Side-chain replacements in an antibody Fv directed against UPF0235 protein A3840_02065

The target was UPF0235 protein A3840_02065 from Alphaproteobacteria, possibly a single domain of it. The site comprised a loop and strand running from N15 to E25, the strand residues R35 and R37, a helical patch of L54, R57 and A58, and the C-terminal residues A94 to A96.

Target sequence: MQASGLILHVRVTPNAGRDAIMGVESRDDGTSVLRVRVAAVPDKGKANAALMALLARALDVPKSSLSLVSGETGRIKALAVKGDADLLAARARALA

Starting Fv sequence: VH: QVQLQESGPGLVEPSGTLSLTCAVSGGSFSHLDYWTWVRQTPGTGLEWIGEIDYKGDTNYNPSLKSRVTISVDKSKNQFSLKLSSVIAADTAAYYCARIPLIRFAADYWGQGTLVTVSS VL: DIQMTQSPSSLSASVGDRVSITCRASQNIIDDLNWYQQKPGKAPKLLINAASTRQSGVPSRVSGSGSGTDFTLTISSLQSEDFATYYCQQNGRNSWTFGQGTKVEIK

Here is the predicted structure of the unmutated complex.
Amino acid sequence: MQASGLILHVRVTPNAGRDAIMGVESRDDGTSVLRVRVAAVPDKGKANAALMALLARALDVPKSSLSLVSGETGRIKALAVKGDADLLAARARALA
Amino acid sequence: QVQLQESGPGLVEPSGTLSLTCAVSGGSFSHLDYWTWVRQTPGTGLEWIGEIDYKGDTNYNPSLKSRVTISVDKSKNQFSLKLSSVIAADTAAYYCARIPLIRFAADYWGQGTLVTVSS
Amino acid sequence: DIQMTQSPSSLSASVGDRVSITCRASQNIIDDLNWYQQKPGKAPKLLINAASTRQSGVPSRVSGSGSGTDFTLTISSLQSEDFATYYCQQNGRNSWTFGQGTKVEIK
């Protein structure tokens, strides 16, 4: 049983030139959103699949560790990442 | 800290092949990085040539694509550029650079090497 | 291909001056724009990615702004180490293109 995980909030721009992680943006409520670009078209399933593959690559975790919690059709998404919370938090900070 | 160094012949005959190697030190090829070539002339400025990831997948400038091959040798921690059928306009300073997946922009550059195409 | 047009091509300024350099993309590139500084005989140095994100070690007097097609690099109080040539570069499509450069010279 995995001990815990973390929730990532991301802003996704589809139909980009390449998959990339662009940095962190501060929101008005003091929370942070990871800005990502995906080459995939905005077709609902394709952009989400590309996002999960990109984040699994960037966090060095299996793709099966990620699941979409909210924002299935929106540009702002929340993803759950299963695993060691301290390790994942450190890896997520490196994305900023 | 990652360091990049270009090497190769500085003089190439017209219609020949320009061949350069970029040695990467202070780190190794990561699945999180892309590796790129850029050239510069006073007349045309900076021109992106192409990029390669650690798996060998490439993306080339359309204007050069028919003449360009970029390859990676992970065992030597190197990547390379070949530009075939060179002409005088290919005379330039050639740079290699790293493009991380995170903050997608060329953050480490080699010193550059001048390649002259002489008739 | 996306063309990047910088303005001005050159400018003369004194230490302490505020300078602005503009970059216009021929198509909407959202915020997929980088700024580089280059000194004679040296490779370009990355200053700004994604239009406004300052790289580590870049002083706060250097900032980027804009989105879509119009972008600006601003140096709020010019220092002696800021005399250089500046390039914008788009990475919003399958290929990269650079602006023609803006040379910032000492007055």

All structures and binding outcomes described here were computed, not measured. Numbering is sequential along each chain and follows no antibody scheme. Binder residues are labelled heavy-chain or light-chain, and residues without a chain label belong to the target. Each variant was made from, and compared with, the best design up to that point, called the reference.

1. The replacement heavy-chain E51Y altered a CDR-H2 glutamate that lay against R18 and formed a salt bridge with it. The target was predicted to find this variant a looser partner than the starting design, which remained the reference. The tyrosine made no stable contact with the target, and neighbouring contacts rearranged around R57 and A58. Loss of the negative charge facing R18 was the likely cause.

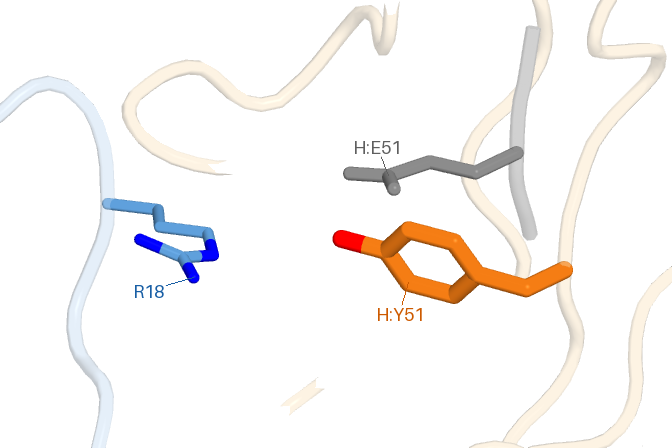
Heavy-chain E51Y beside target R18, with the old side chain in gray, the new one in orange and target residues in blue. Dashes in these pictures mark polar contacts in a single prediction; the text follows the consensus of the predictions, so the two can differ.

2. Light-chain A50R replaced a small CDR-L2 residue that rested on M22. The computed verdict was a gain, and the variant became the reference. The arginine lay along M22 and G23 and hydrogen-bonded to the backbone of M22 and V24. Its reach and its hydrogen-bond donors probably suited this accessible stretch of backbone well enough to outweigh the nearby positive charge of R35.

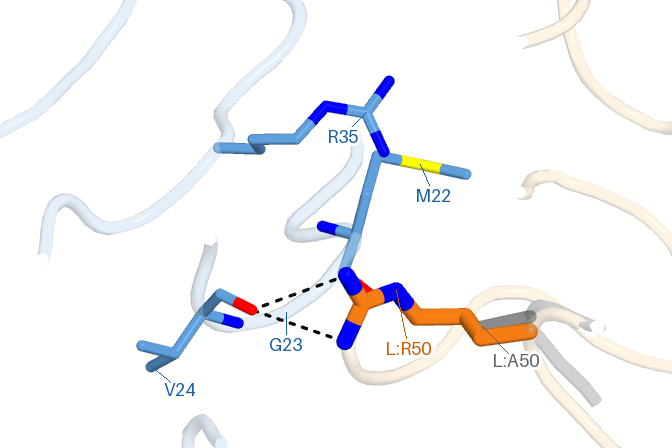
Light-chain A50R with target M22, G23, V24 and R35, the old binder superposed on the new pose.

3. Heavy-chain I102L exchanged a CDR-H3 isoleucine, which was in contact with L95, for its isomer. Next to the reference, the variant was predicted to bind far worse, and it was discarded. No reliable binding pose emerged. Since size and hydrophobicity were preserved, the result suggested that the β-branched shape of isoleucine mattered, either for the fit against the target or for the conformation of the loop.

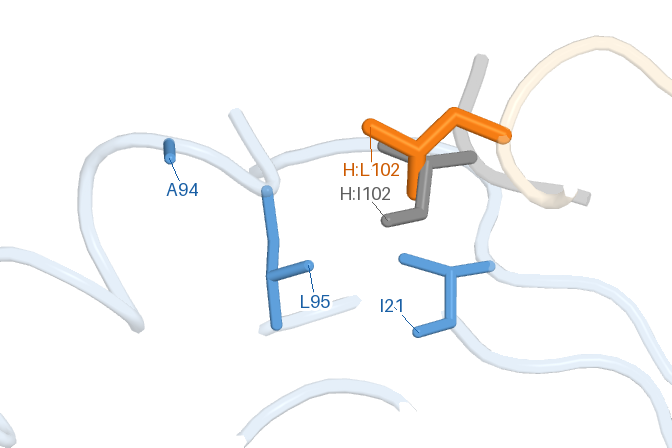
Heavy-chain I102L with target I21, A94 and L95.

4. In heavy-chain R103M, the residue replaced was a CDR-H3 arginine that paired backbone to backbone with I21 and hydrogen-bonded to the backbone of A94 and A96. Under this replacement, the predicted affinity moved sharply downward, and the reference was kept. The methionine held no lasting contact, and the pose shifted, with heavy-chain Y34 leaving R18 and D19. Methionine is long but lacks the guanidinium donors that suit carbonyls at a helix end, so the loop had probably lost an anchor.

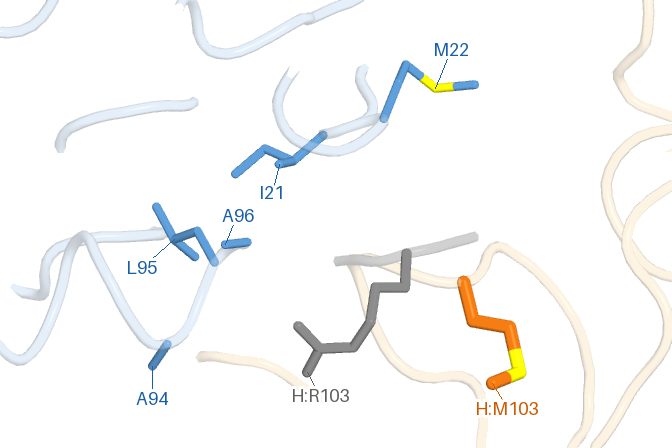
Heavy-chain R103M with target I21, M22, A94, L95 and A96.

5. Heavy-chain L101S was evaluated at a CDR-H3 leucine that shared a backbone hydrogen bond with I21 and packed against I21 and L54. This variant was expected to bind more weakly than the reference and was not retained. Serine preserved the backbone bond but lost the side-chain packing. A small polar residue apparently left this hydrophobic patch uncovered.

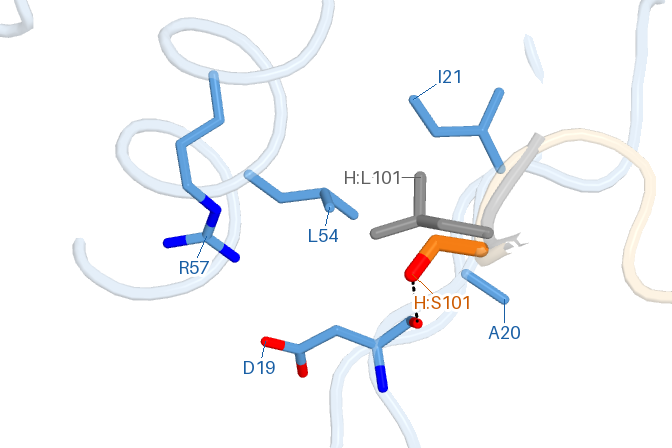
Heavy-chain L101S with target D19, A20, I21, L54 and R57.

6. Heavy-chain L101Y changed the same leucine, again starting from its contacts with I21 and L54. The target was predicted to find the variant a tighter partner, and it became the reference, carrying light-chain R50 with it. Tyrosine kept those contacts and extended to A58, although the salt bridge between light-chain D32 and R37 was lost. The ring may have helped by covering more of the nonpolar helix face.

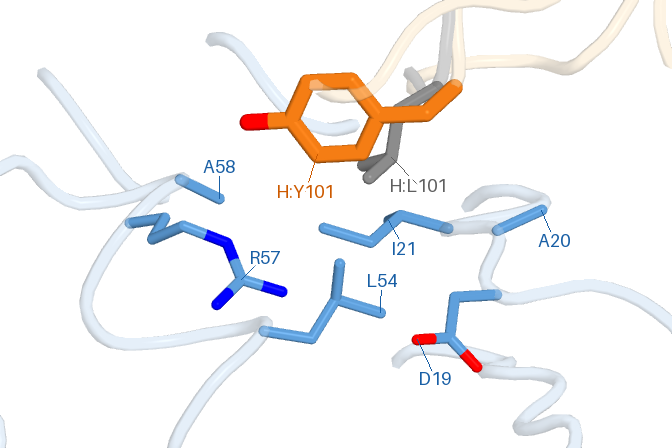
Heavy-chain L101Y with target D19, A20, I21, L54, R57 and A58.

7. Heavy-chain Y101K replaced the tyrosine that now lay across I21, L54 and A58. The modelled verdict was a loss, so the tyrosine stayed. Lysine maintained the backbone bond to I21 but lay against D19 instead of the hydrophobic patch. As with serine, the backbone bond seemed insufficient without nonpolar packing, and proximity to an acidic residue did not compensate.

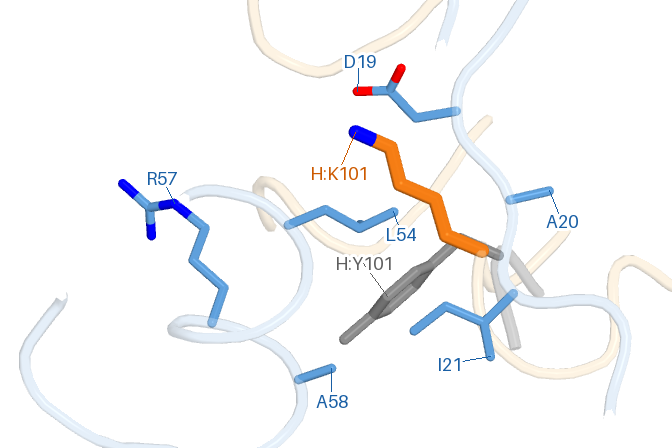
Heavy-chain Y101K with target D19, A20, I21, L54, R57 and A58.

8. Heavy-chain F104W enlarged a CDR-H3 aromatic residue that sat against R18, A20 and M22. Compared with the reference, the variant was predicted to bind worse and was set aside. Tryptophan touched the same residues, while heavy-chain E51 lost its packing against R18 and heavy-chain R103 gained packing against A96. The larger ring may have disturbed the surroundings of R18 without finding a new partner of its own.

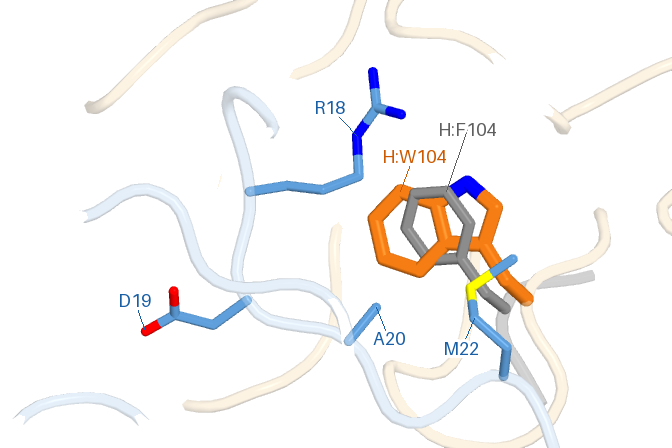
Heavy-chain F104W with target R18, D19, A20 and M22.

9. Light-chain I30W placed a large ring at a CDR-L1 position where isoleucine leaned on R35. The computed affinity moved downward, and the reference was unchanged. Tryptophan also leaned on R35, and no other contact changed. Aromatic rings can stack favourably with arginine, but no such benefit was evident, and the contacts did not explain the decline.

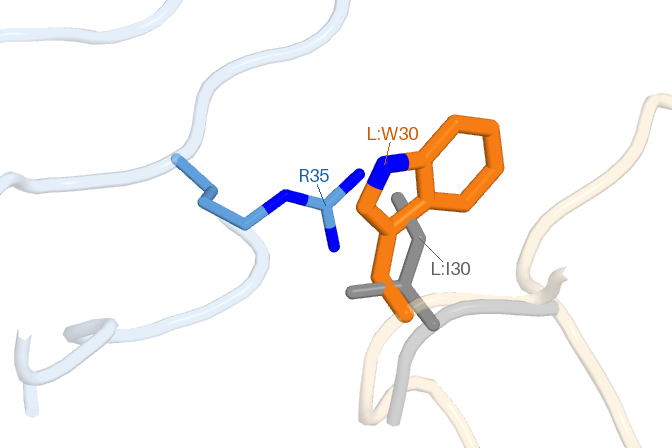
Light-chain I30W with target R35.

10. Heavy-chain I102F was evaluated at the CDR-H3 isoleucine, which in this reference touched both I21 and L95. The variant was predicted to bind far more weakly and was dropped. As with leucine, no dependable complex could be modelled. Both results pointed to a position that required a particular shape, for which hydrophobicity alone was no substitute.

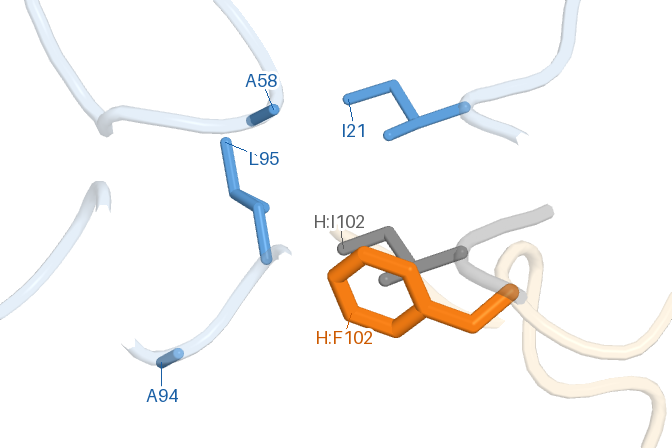
Heavy-chain I102F with target I21, A58, A94 and L95.

11. Heavy-chain E51D shortened the glutamate that lay against R18 and formed a salt bridge with it. The target was expected to find this variant a tighter partner, and it became the reference, with light-chain R50 and heavy-chain Y101 retained. Aspartate kept the salt bridge and added a hydrogen bond from its own backbone to R18. Taken with the tyrosine result, this suggested that the position needed an acid and that the shorter one let R18 settle closer to the loop.

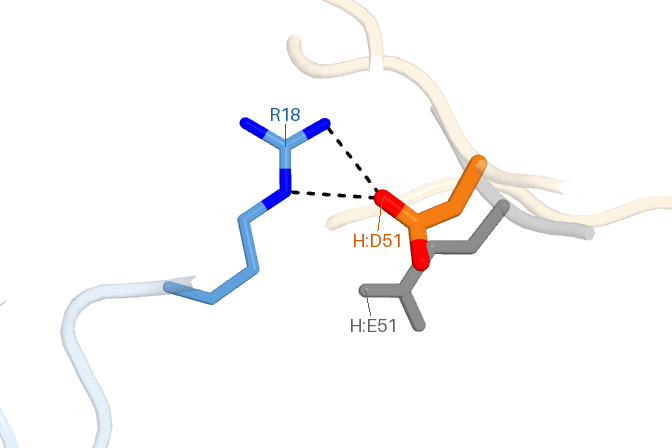
Heavy-chain E51D with target R18.

12. Light-chain R93D reversed the charge of a CDR-L3 residue that only grazed R37. The predicted verdict was neutral, and the replacement was not adopted. Aspartate likewise made only marginal contact. Light-chain D32 regained its salt bridge with R37, and a backbone hydrogen bond to R37 passed from light-chain G92 to light-chain N91. The position was probably too peripheral for its charge to matter much.

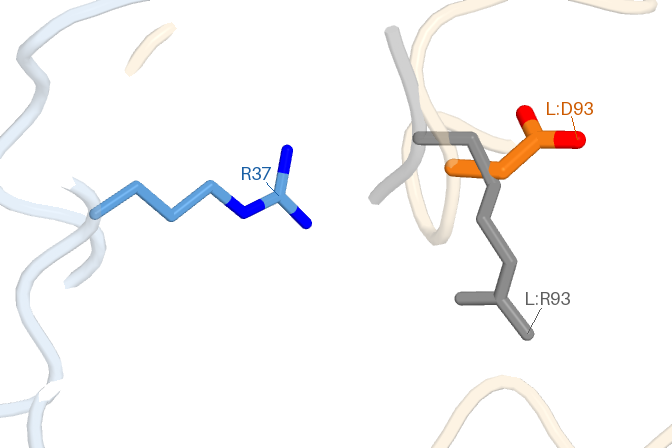
Light-chain R93D with target R37.

13. Heavy-chain Y34E replaced a CDR-H1 tyrosine that, in this reference, packed against R18 and hydrogen-bonded to the backbone of D19. The variant was predicted to bind far worse than the reference, which was kept. No trustworthy pose was obtained. Although an acid might seem to suit R18, glutamate offered neither the ring nor the hydroxyl donor, and it may also have been repelled by D19.

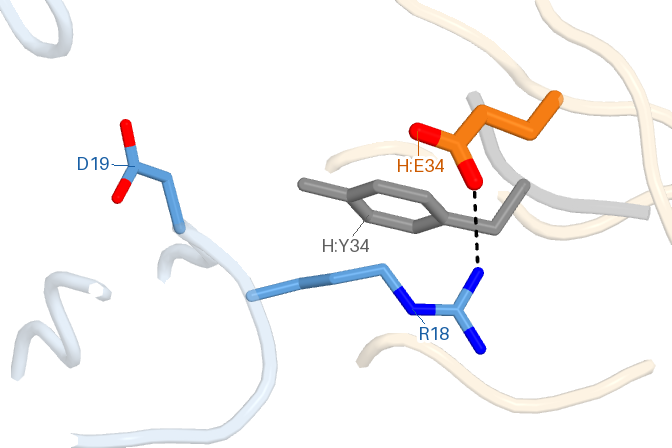
Heavy-chain Y34E with target R18 and D19.

14. Heavy-chain Y101L restored the original leucine in place of the tyrosine that contacted I21, L54 and A58. The predicted affinity hardly moved, and the tyrosine was retained. Leucine kept its contacts with I21 and L54 but lost A58, while heavy-chain H31 engaged R57 and light-chain D32 formed a salt bridge with R37. These gains may have offset the smaller side chain. The advantage of tyrosine seen in variant 6 was therefore not reproduced with heavy-chain D51 present, and it may have depended on context.

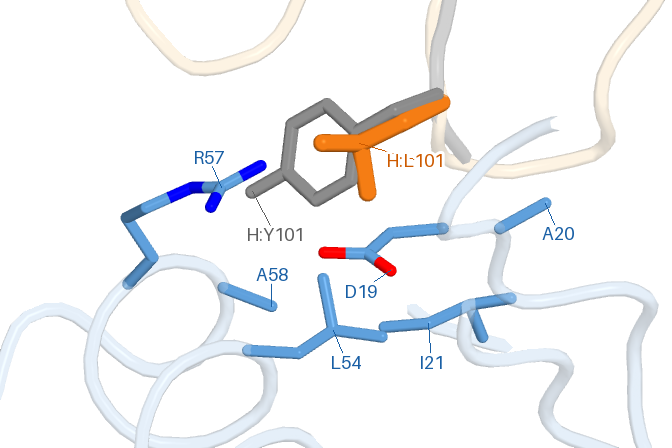
Heavy-chain Y101L with target D19, A20, I21, L54, R57 and A58.

15. Light-chain N94K was evaluated at a CDR-L3 asparagine that touched G17 and hydrogen-bonded to its backbone. The variant was computed to bind about as strongly as the reference and was not carried forward. Lysine lay against A16 and G17, and its backbone hydrogen-bonded to R18. One set of modest loop contacts had apparently been traded for another of similar value.

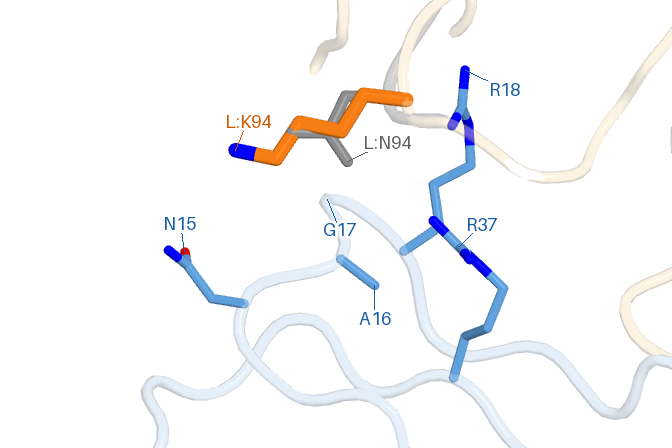
Light-chain N94K with target N15, A16, G17, R18 and R37.

The best design overall was variant 11, which combined light-chain A50R, heavy-chain L101Y and heavy-chain E51D. It was predicted to bind far better than the starting design, and its interface was modelled with confidence.

Final Fv sequence: VH: QVQLQESGPGLVEPSGTLSLTCAVSGGSFSHLDYWTWVRQTPGTGLEWIGDIDYKGDTNYNPSLKSRVTISVDKSKNQFSLKLSSVIAADTAAYYCARIPYIRFAADYWGQGTLVTVSS VL: DIQMTQSPSSLSASVGDRVSITCRASQNIIDDLNWYQQKPGKAPKLLINRASTRQSGVPSRVSGSGSGTDFTLTISSLQSEDFATYYCQQNGRNSWTFGQGTKVEIK

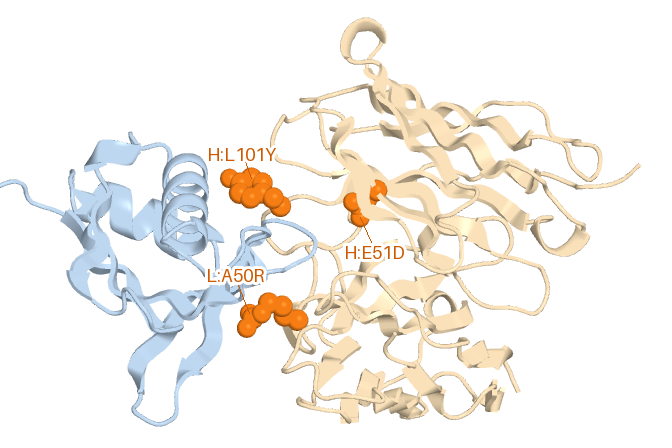
The whole final complex, with the target in pale blue, the binder in pale orange and the side chains that differ from the start as orange spheres.

For this target, the predictions favoured a CDR-H3 that paired its backbone with I21 and presented well-fitted side chains around it. The preferred residues were tyrosine or leucine at heavy-chain 101 over I21 and L54, isoleucine at heavy-chain 102 against I21 and L95, arginine at heavy-chain 103 toward the backbone of A94 and A96, and phenylalanine at heavy-chain 104 over R18, A20 and M22. At R18 they favoured the tyrosine at heavy-chain 34 and a short acid at heavy-chain 51, which heavy-chain D53 and D57 joined in forming salt bridges in the final model. Arginine at light-chain 50 suited the backbone around V24, while light-chain 93 and 94 tolerated the replacements tried.

The predictions weighed most heavily against reshaping heavy-chain I102, removing the donors of heavy-chain R103 or turning heavy-chain Y34 into an acid. They also disfavoured serine or lysine at heavy-chain 101, an aromatic residue in place of the acid at heavy-chain 51, and the added bulk of tryptophan at heavy-chain 104 or light-chain 30.